Side-chain changes in a minibinder against a Rotaria DUF4817 protein

The starting design is a helical minibinder of 94 residues, modelled with its first two helices and the loop between them against a DUF4817 domain-containing protein from Rotaria. Every verdict on binding here is a prediction drawn from scoring a modelled interface, and the structures too are computed rather than measured.

The target sequence, which may be one domain of the protein: MPRFLTIEQRIFILKQWWMSGKTLKTVNEAFQDEYPDDEIPARQTIYRLATKFDETGSVEDAPRSGRPTICFFDI

The starting binder: SSLKDDIDDVIDNLKDVIATVRAGEPLNIYQAEDLAKEFKAVLNKASPDDLREIKALVQELRAALAAAGPIKNKDIYQRLADAMLKAIEKRLSQ

Computed backbone of the complex, before any changes:
């Protein structure tokens, strides 16, 4: 069954992804430490989140009708 | 992490890619990069039996890719699969 990630969790995953040099194991360990009550996302979820952010600048689901996505570039 | 865990990561990634191809879903560039990294981490340390298991999955992936229609990044995965097979065959010939 698909697992839904909050916006905050998606941002956390992306920060770990870039900080770790795109290292899935490090992201999984960090997620487990930060969200111990949540199941670690499937690897496909992490890869898709990363490519979606590269393509759209957003952590939200794809826009339905070409509406601009929300960008989280203020770091 | 242990060598066993590292080999299991390669196997899990290969199975996930095969399932993605068979479902007709888009292939992800970051997953290809991660598969290459995971494979490099075990290539010179894995036993011949482990390498034969990985080889069988890589051959299954090649067959799935060949049977599939157009898929984003298909060519990248075809090249990666070919490179993995060559590296395994070189290791097994030693």
């Amino acid at each position: 069954m698909p697992r839904f990630l909050t916006i905050e969790q998606r941002i956390f995953i992306l920060k770990q992804w870039w900080m770790s040099g795109k290292t899935l194991k490090t992201v999984n360990e960090a997620f487990q430490d930060e969200y111990p009550d949540d199941e670690i996302p499937a690897r496909q979820t992490i890869y898709r989140l990363a490519t979606k952010f590269d393509e759209t600048g957003s952590v939200e689901d794809a826009p339905r009708s070409g509406r601009p996505t929300i960008c989280f570039f203020d770091i | 992490s242990s060598l066993k865990d590292d080999i299991d990561d390669v196997i899990d990634n290969l199975k996930d890619v095969i399932a993605t191809v068979r479902a007709g879903e888009p292939l992800n560039i970051y997953q290809a990069e991660d598969l290459a990294k995971e494979f490099k981490a075990v290539l010179n340390k894995a036993s011949p039996d482990d390498l034969r298991e990985i080889k069988a999955l890589v051959q299954e992936l090649r067959a799935a890719l060949a049977a599939a229609g157009p898929i984003k990044n298909k060519d990248i995965y075809q090249r990666l699969a070919d490179a993995m097979l060559k590296a395994i065959e070189k290791r097994l010939s030693q």

At the outset, the binder's D6 and D9 form salt bridges with the target's K25, and its D12, D34 and E38 do the same with R43. Binder residues D16, T20 and Q31 hydrogen-bond to the target's Q44, while N28, Q31 and D34 gather around its Y47. Changes are always to the binder, and each variant is made from, and compared with, the best design so far, called the current lead.

1. What happens with Q31M+D34N? Both positions are in helix 2 and lie against the target's Y47. Q31 also hydrogen-bonds to Q44, while D34 hydrogen-bonds to Y47 and forms a salt bridge with R43. The pair is expected to reduce affinity, and the model finds no reliable placement for the variant. Methionine lacks glutamine's hydrogen-bonding amide and asparagine lacks aspartate's charge, so either loss could be responsible.

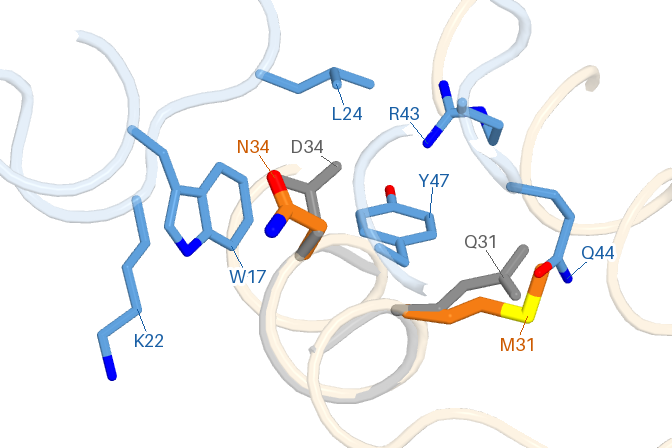
Q31M+D34N, overlaid on the earlier pose near target R43, Q44 and Y47, with old side chains in gray, new ones in orange and target residues in blue. Only one of the repeated predictions is pictured each time, with dashes for its possible hydrogen bonds; the text counts only contacts that most of the models share.

2. How does S1M+T20V fare? S1, at the binder's tip, hydrogen-bonds to the target's K25, and T20 in helix 1 hydrogen-bonds to Q44. Together the changes are predicted to be harmless, but they bring no gain and are not kept. M1 only grazes K25, while V20 rests against Q44. Valine has nearly the shape of threonine without the hydroxyl, which suggests that simple contact can stand in for this hydrogen bond.

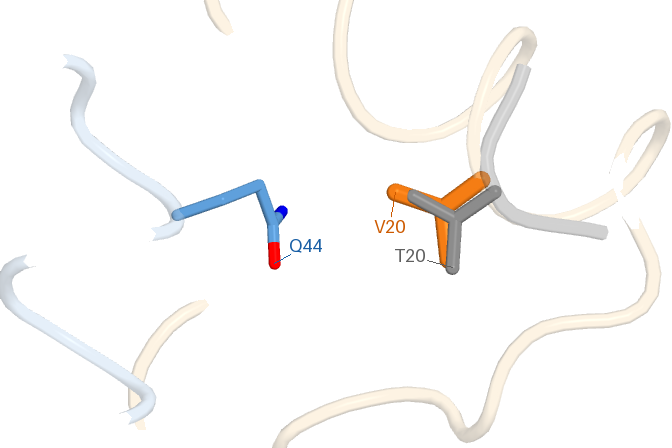
T20V beside the target's Q44.

3. What about T20I+Y30R+E38G? T20 bonds to the target's Q44, and E38 in helix 2 pairs with R43. Y30, earlier in that helix, lies against W17, K22, A50, T51 and D54 and hydrogen-bonds to D54. This variant is inferior by the score, and its position on the target is uncertain. It gives up a broad aromatic contact and a salt bridge, and it puts flexible glycine in a helix. Any of these might matter more than the modest enlargement at position 20.

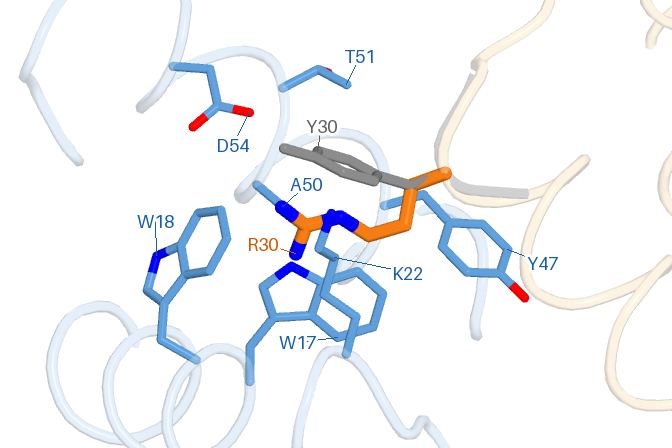
Y30R, overlaid on the earlier pose, with target W17, K22, A50, T51 and D54.

4. Where does D16N+Q31F+E33H take the design? D16 in helix 1 rests on the target's R43 and hydrogen-bonds to Q44. Q31 contacts Q44 and Y47, and nearby E33 just brushes K22. The combination is predicted to be harmful, and no trustworthy pose emerges. Removing two negative charges near basic target residues is one possible cause, but a result for three changes cannot condemn any one of them.

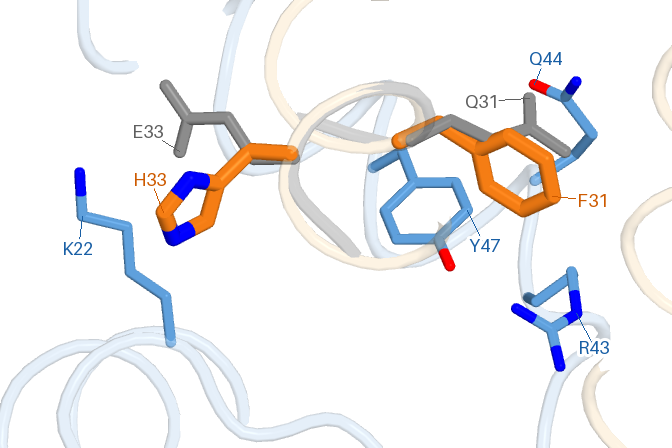
Q31F and E33H, overlaid on the earlier pose, with target K22, R43, Q44 and Y47.

5. What does N28D do by itself? N28, in the loop before helix 2, lies against the target's Y47 and hydrogen-bonds both to its backbone and to T51. The expected affinity is about the same, so the starting design remains the current lead. D28 keeps the Y47 contact and the T51 bond but loses the backbone bond, while the binder's S1 comes to rest against K25. Aspartate has much the same shape as asparagine, which probably explains the easy exchange.

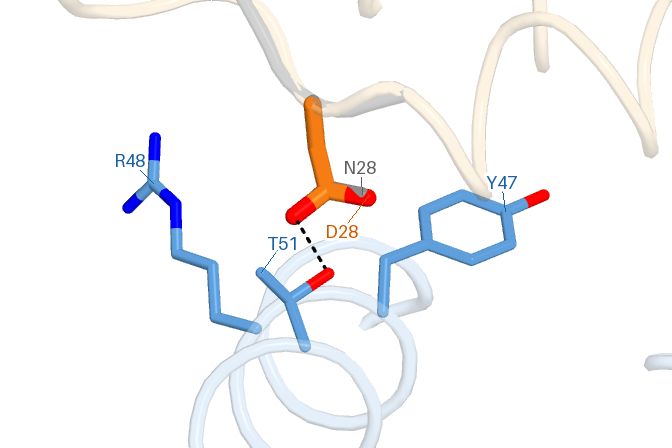
N28D near target Y47, R48 and T51, with the old binder overlaid on the new pose.

6. How does the target receive N13K+N28W+Y30W? N13 in helix 1 touches the target's R43, N28 bonds to Y47 and T51, and Y30 covers the patch around W17 and D54. Affinity is expected to fall, and the model cannot settle on a complex. Lysine would bring a positive charge up to an arginine, and two tryptophans may crowd the loop and the start of helix 2. These are plausible costs, though the variant does not separate them.

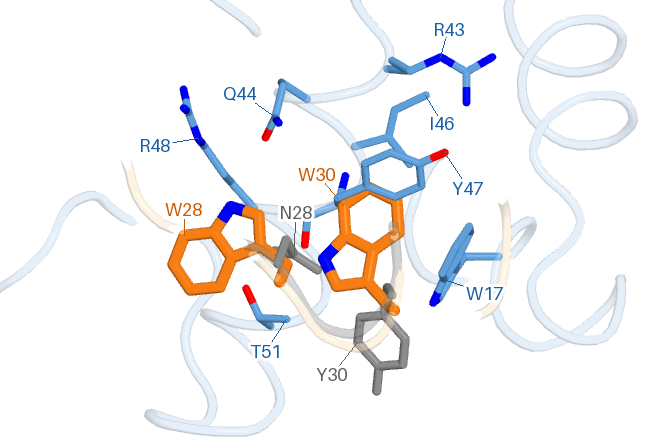
N28W and Y30W, overlaid on the earlier pose, with target W17, Q44, Y47, R48 and T51.

7. And N28Q, which lengthens the loop residue that bonds to the target's T51 and Y47 backbone? By the score it is level with the current lead, which stays in place. Q28 keeps the T51 bond and the Y47 contact and reaches R48, but drops the backbone bond. Elsewhere, the binder's Y30 leaves T51, D34 loses its salt bridge with R43, and K37 loses its bond to the G21 backbone. The new contact may offset these losses.

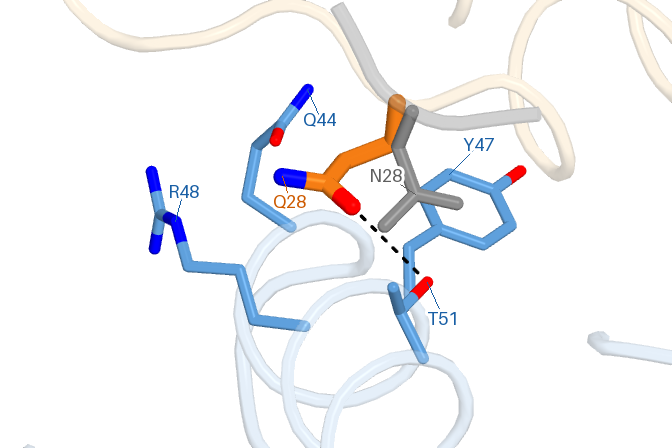
N28Q among target Q44, Y47, R48 and T51.

8. What follows from Y30E+D34E+M84F? Y30 spreads across the target's W17, K22, A50, T51 and D54, and D34 engages R43 and Y47. M84 in helix 4 has no lasting target contact. The prediction is that the set is harmful, with no dependable binding arrangement. Glutamate at 30 would replace a ring with a negative charge near the target's D54, a likely penalty. The longer acid at 34, or an effect of F84 on the binder's fold, could also contribute.

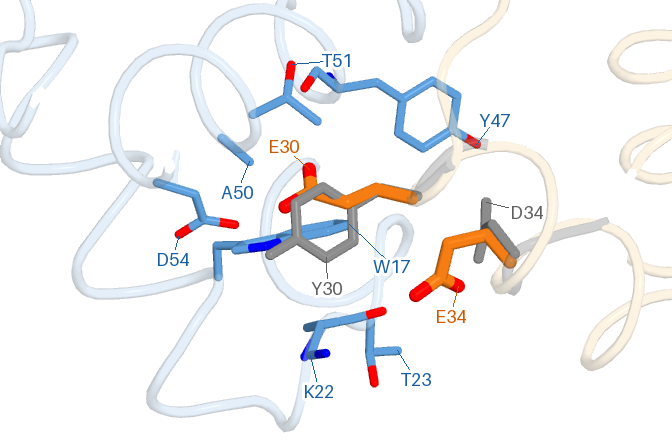
Y30E and D34E, overlaid on the earlier pose, with target W17, K22, Y47, T51 and D54.

9. What of N13F+Y30E, which replaces the small amide against the target's R43 and the ring that reaches from W17 to D54? It too is inferior by the score and has no convincing pose. All four variants that replace Y30 have now fared worse, which suggests that tyrosine suits this spot. Each has carried other changes, however, and here the bulk of F13 is a second suspect.

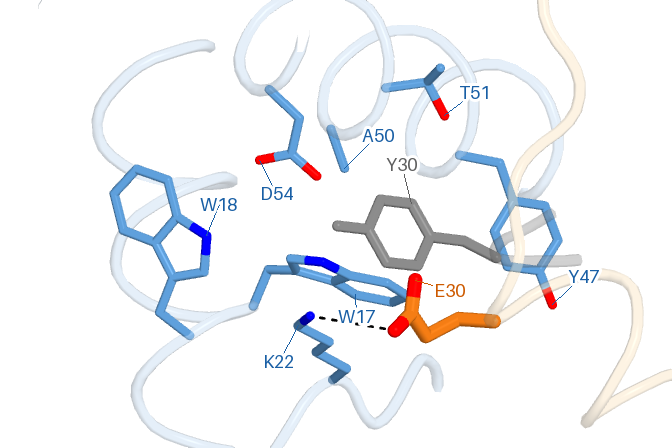
Y30E with target W17, K22, Y47, A50, T51 and D54.

10. What happens when N28D+Q31F are combined? N28 bonds to the target's T51 and Y47 backbone, while Q31 bonds to Q44 and leans on Y47. The pair is expected to enhance affinity and becomes the current lead. The binder now sits in a different pose. F31 lies against R43, Q44 and Y47, while D28 touches Y47 and R48, bonds to T51 and makes a backbone hydrogen bond with Q44. The ring probably fills the space among those long side chains better than glutamine does. Since N28D alone is neutral, F31 seems important, but it may need D28 as a partner: it brings no success in the company of D16N+E33H.

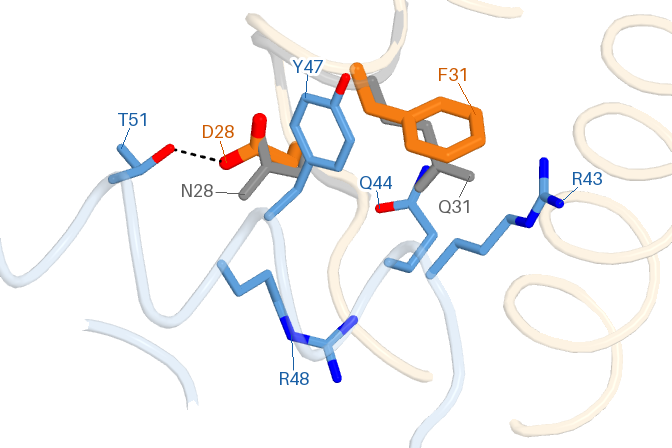
N28D+Q31F among target R43, Q44, Y47, R48 and T51, with the old binder overlaid on the new pose.

11. Does D9E make a difference? In the new pose, D9 in helix 1 forms a salt bridge with the target's R43 instead of K25. The change is predicted to be helpful and joins the current lead. E9 makes the same bridge, so the contacts alone do not explain the gain. The extra methylene may let the acid reach the arginine more comfortably, and glutamate generally suits a helix better than aspartate.

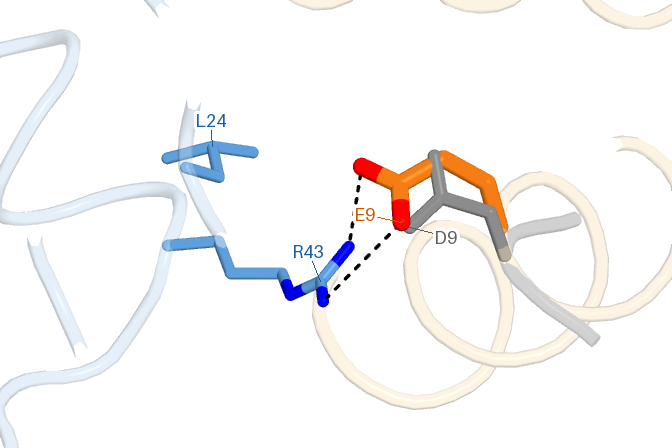
D9E near the target's L24 and R43.

12. How about D34Y, at a helix 2 position that now touches the target's Y47 and hydrogen-bonds to it? This variant is expected to reduce affinity and is set aside. Y34 still touches Y47, but the hydrogen bond is gone. The binder's D16 loses its bond to the Q44 backbone, T20 leaves Q44, and E25 loses a salt bridge with R48. New contacts, from E9 to the target's K25 backbone and from P26 and D28 to Q44, evidently do not compensate. The larger side chain seems to nudge the whole interface out of place.

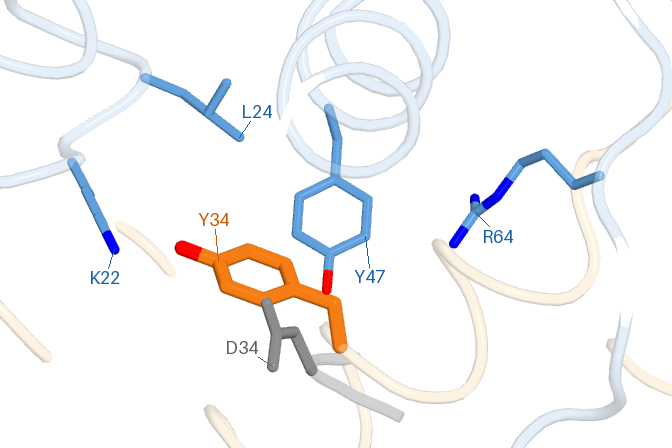
D34Y with target K22, L24, Y47 and R64.

13. What comes of K40N+A83K? K40 in helix 2 rests against the target's I75, near the end of that chain, and A83 in helix 4 scarcely reaches the same residue. The variant is superior by the score, so both changes are carried forward. N40 only skims the target's D74 and I75, and K83 does likewise with F73 and I75. Such faint contacts do not account for the gain, and neither change can claim it alone.

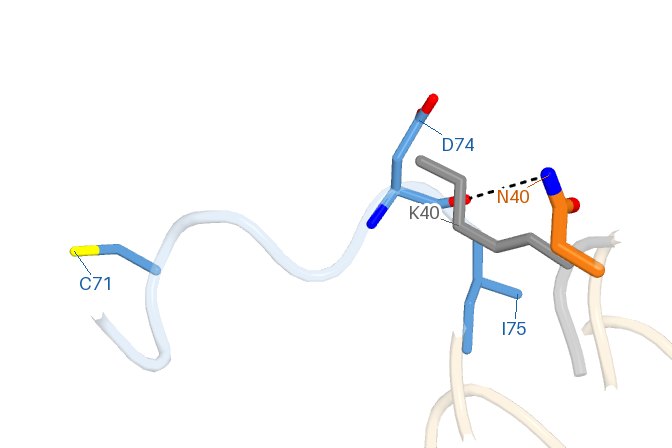
K40N near the target's C71, D74 and I75.

14. Does L85D matter, at a helix 4 position with no steady contact with the target? It is predicted to be harmless, and the current lead keeps its leucine. D85 makes no steady contact either, which is probably why so sharp a switch in chemistry goes unnoticed. An unchanged interface prediction says little, though, about the binder's own stability.

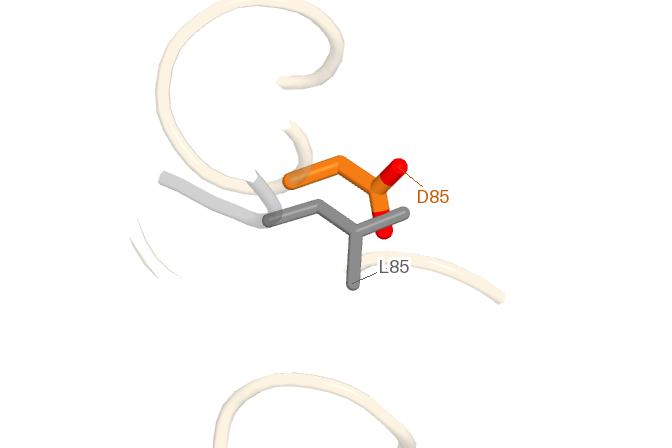
L85D, with no target residue close enough to be drawn.

15. What is the effect of D12E+D75E+I76V? D12 in helix 1 has a salt bridge with the target's R43, while the binder's D75 and I76 in helix 4 have no regular target partner. Affinity is expected to be enhanced, and all three changes enter the current lead. Yet E12 hardly meets R43, and E75 and V76 still have no partner, so the contacts offer no explanation. Better helix formation by the two glutamates is one possibility. The bridge from position 12 appears dispensable in this setting, where E9 also pairs with R43.

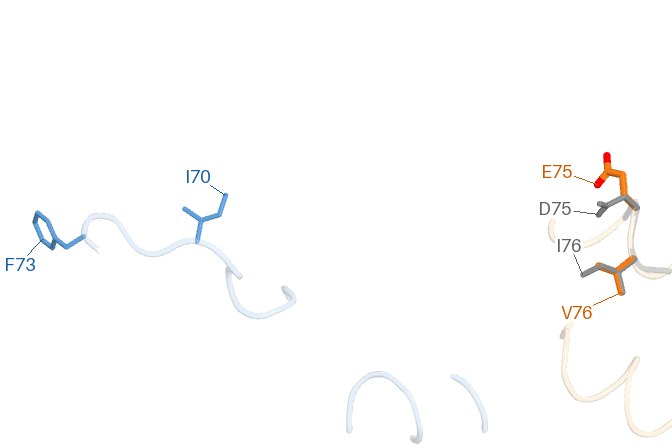
D75E and I76V near the target's I70 and F73.

16. What does D16G do? D16 in helix 1 now nestles against the target's A42 and R43 and hydrogen-bonds to the backbone of both R43 and Q44. This single change is predicted to be very harmful, leaving no reliable pose. The aspartate probably caps the start of a target helix, where exposed backbone NH groups welcome a negative charge. Glycine has no side chain to do that, and it may loosen the binder's own helix as well.

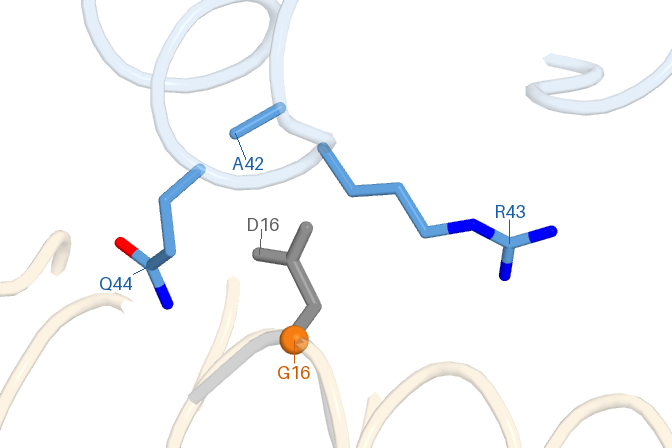
D16G, overlaid on the earlier pose, with target A42, R43 and Q44.

17. How does N13W+E25Y turn out? N13 hydrogen-bonds to the target's R43, and the binder's loop residue E25 forms a salt bridge with R48. The variant is far inferior by the score, and the model cannot place it with any certainty. Each change swaps an arginine's polar partner for a bulky ring. Rings can stack on arginine, but here there may be too little room, or the lost bonds may be worth more. Which change costs more is unknown.

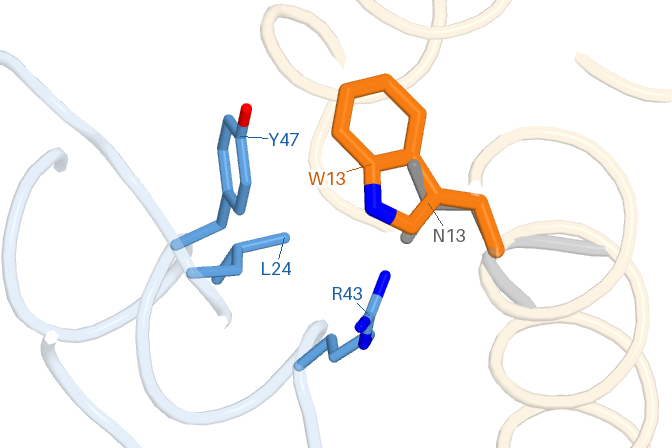
N13W, overlaid on the earlier pose, with target L24, R43 and Y47.

18. What about P26R+D28E+F31L? P26 in the loop rests on the target's R48 and bonds to it through the backbone. D28 engages Q44, Y47, R48 and T51, and F31 lies against R43, Q44 and Y47. A large drop in affinity is expected, again without a credible pose. Arginine at 26 would relax the loop and face another positive charge, glutamate at 28 may overreach, and leucine at 31 lacks the flat aromatic face. The blame cannot be divided among them.

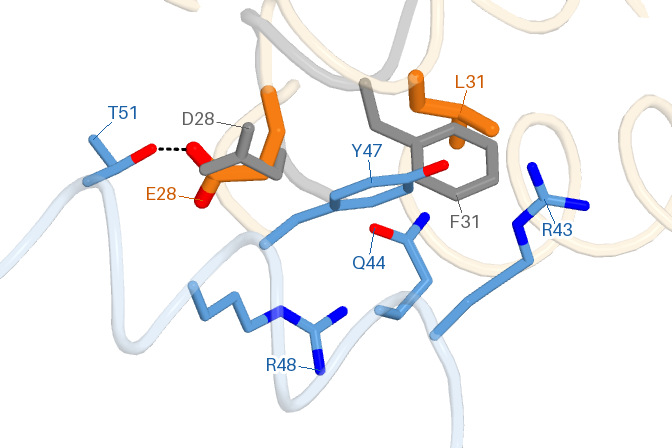
D28E and F31L among target R43, Q44, Y47, R48 and T51.

The best design overall is variant 15, which carries D9E+D12E+N28D+Q31F+K40N+D75E+I76V+A83K. It is far superior to the start by the score, and its interface is predicted with confidence.

Its sequence: SSLKDDIDEVIENLKDVIATVRAGEPLDIYFAEDLAKEFNAVLNKASPDDLREIKALVQELRAALAAAGPIKNKEVYQRLADKMLKAIEKRLSQ

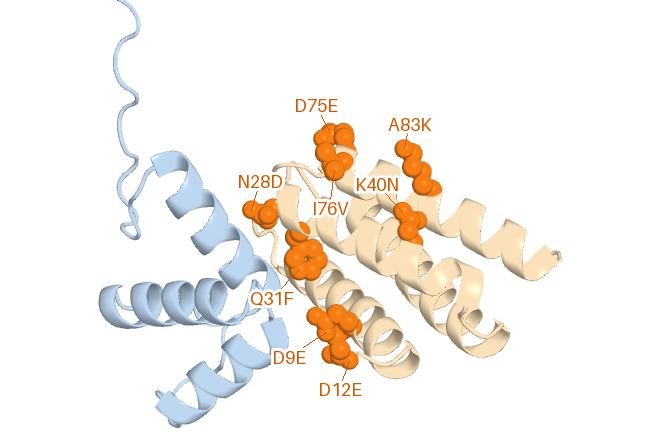
The whole final complex, with the target in pale blue, the binder in pale orange and the side chains that differ from the start as orange spheres.

So what does this target want? The predictions favor a binder that grips the short stretch from A42 to T51, with acidic and polar groups around an aromatic centre. On binder helix 1, that means glutamate at 9 and a small amide at 13 for the target's R43, aspartate at 16 for the backbone of R43 and Q44, and a compact residue at 20 against Q44. In the loop, E25 and P26 meet the target's R48, and D28 ties together Q44, Y47, R48 and T51. On helix 2, the favored set is F31 against R43, Q44 and Y47, Y30 against Y47 and T51, and a small hydrogen-bonding acid at 34 for Y47. The binder's Y77 adds a hydrogen bond to Q44.

The clearest things to avoid, each tested alone, are glycine at 16 and tyrosine at 34. With less certainty, because the changes came in groups, the predictions also disfavor replacing Y30, putting bulky rings at 13, 25 or 28, and bringing positive charge up to the target's R43 or R48.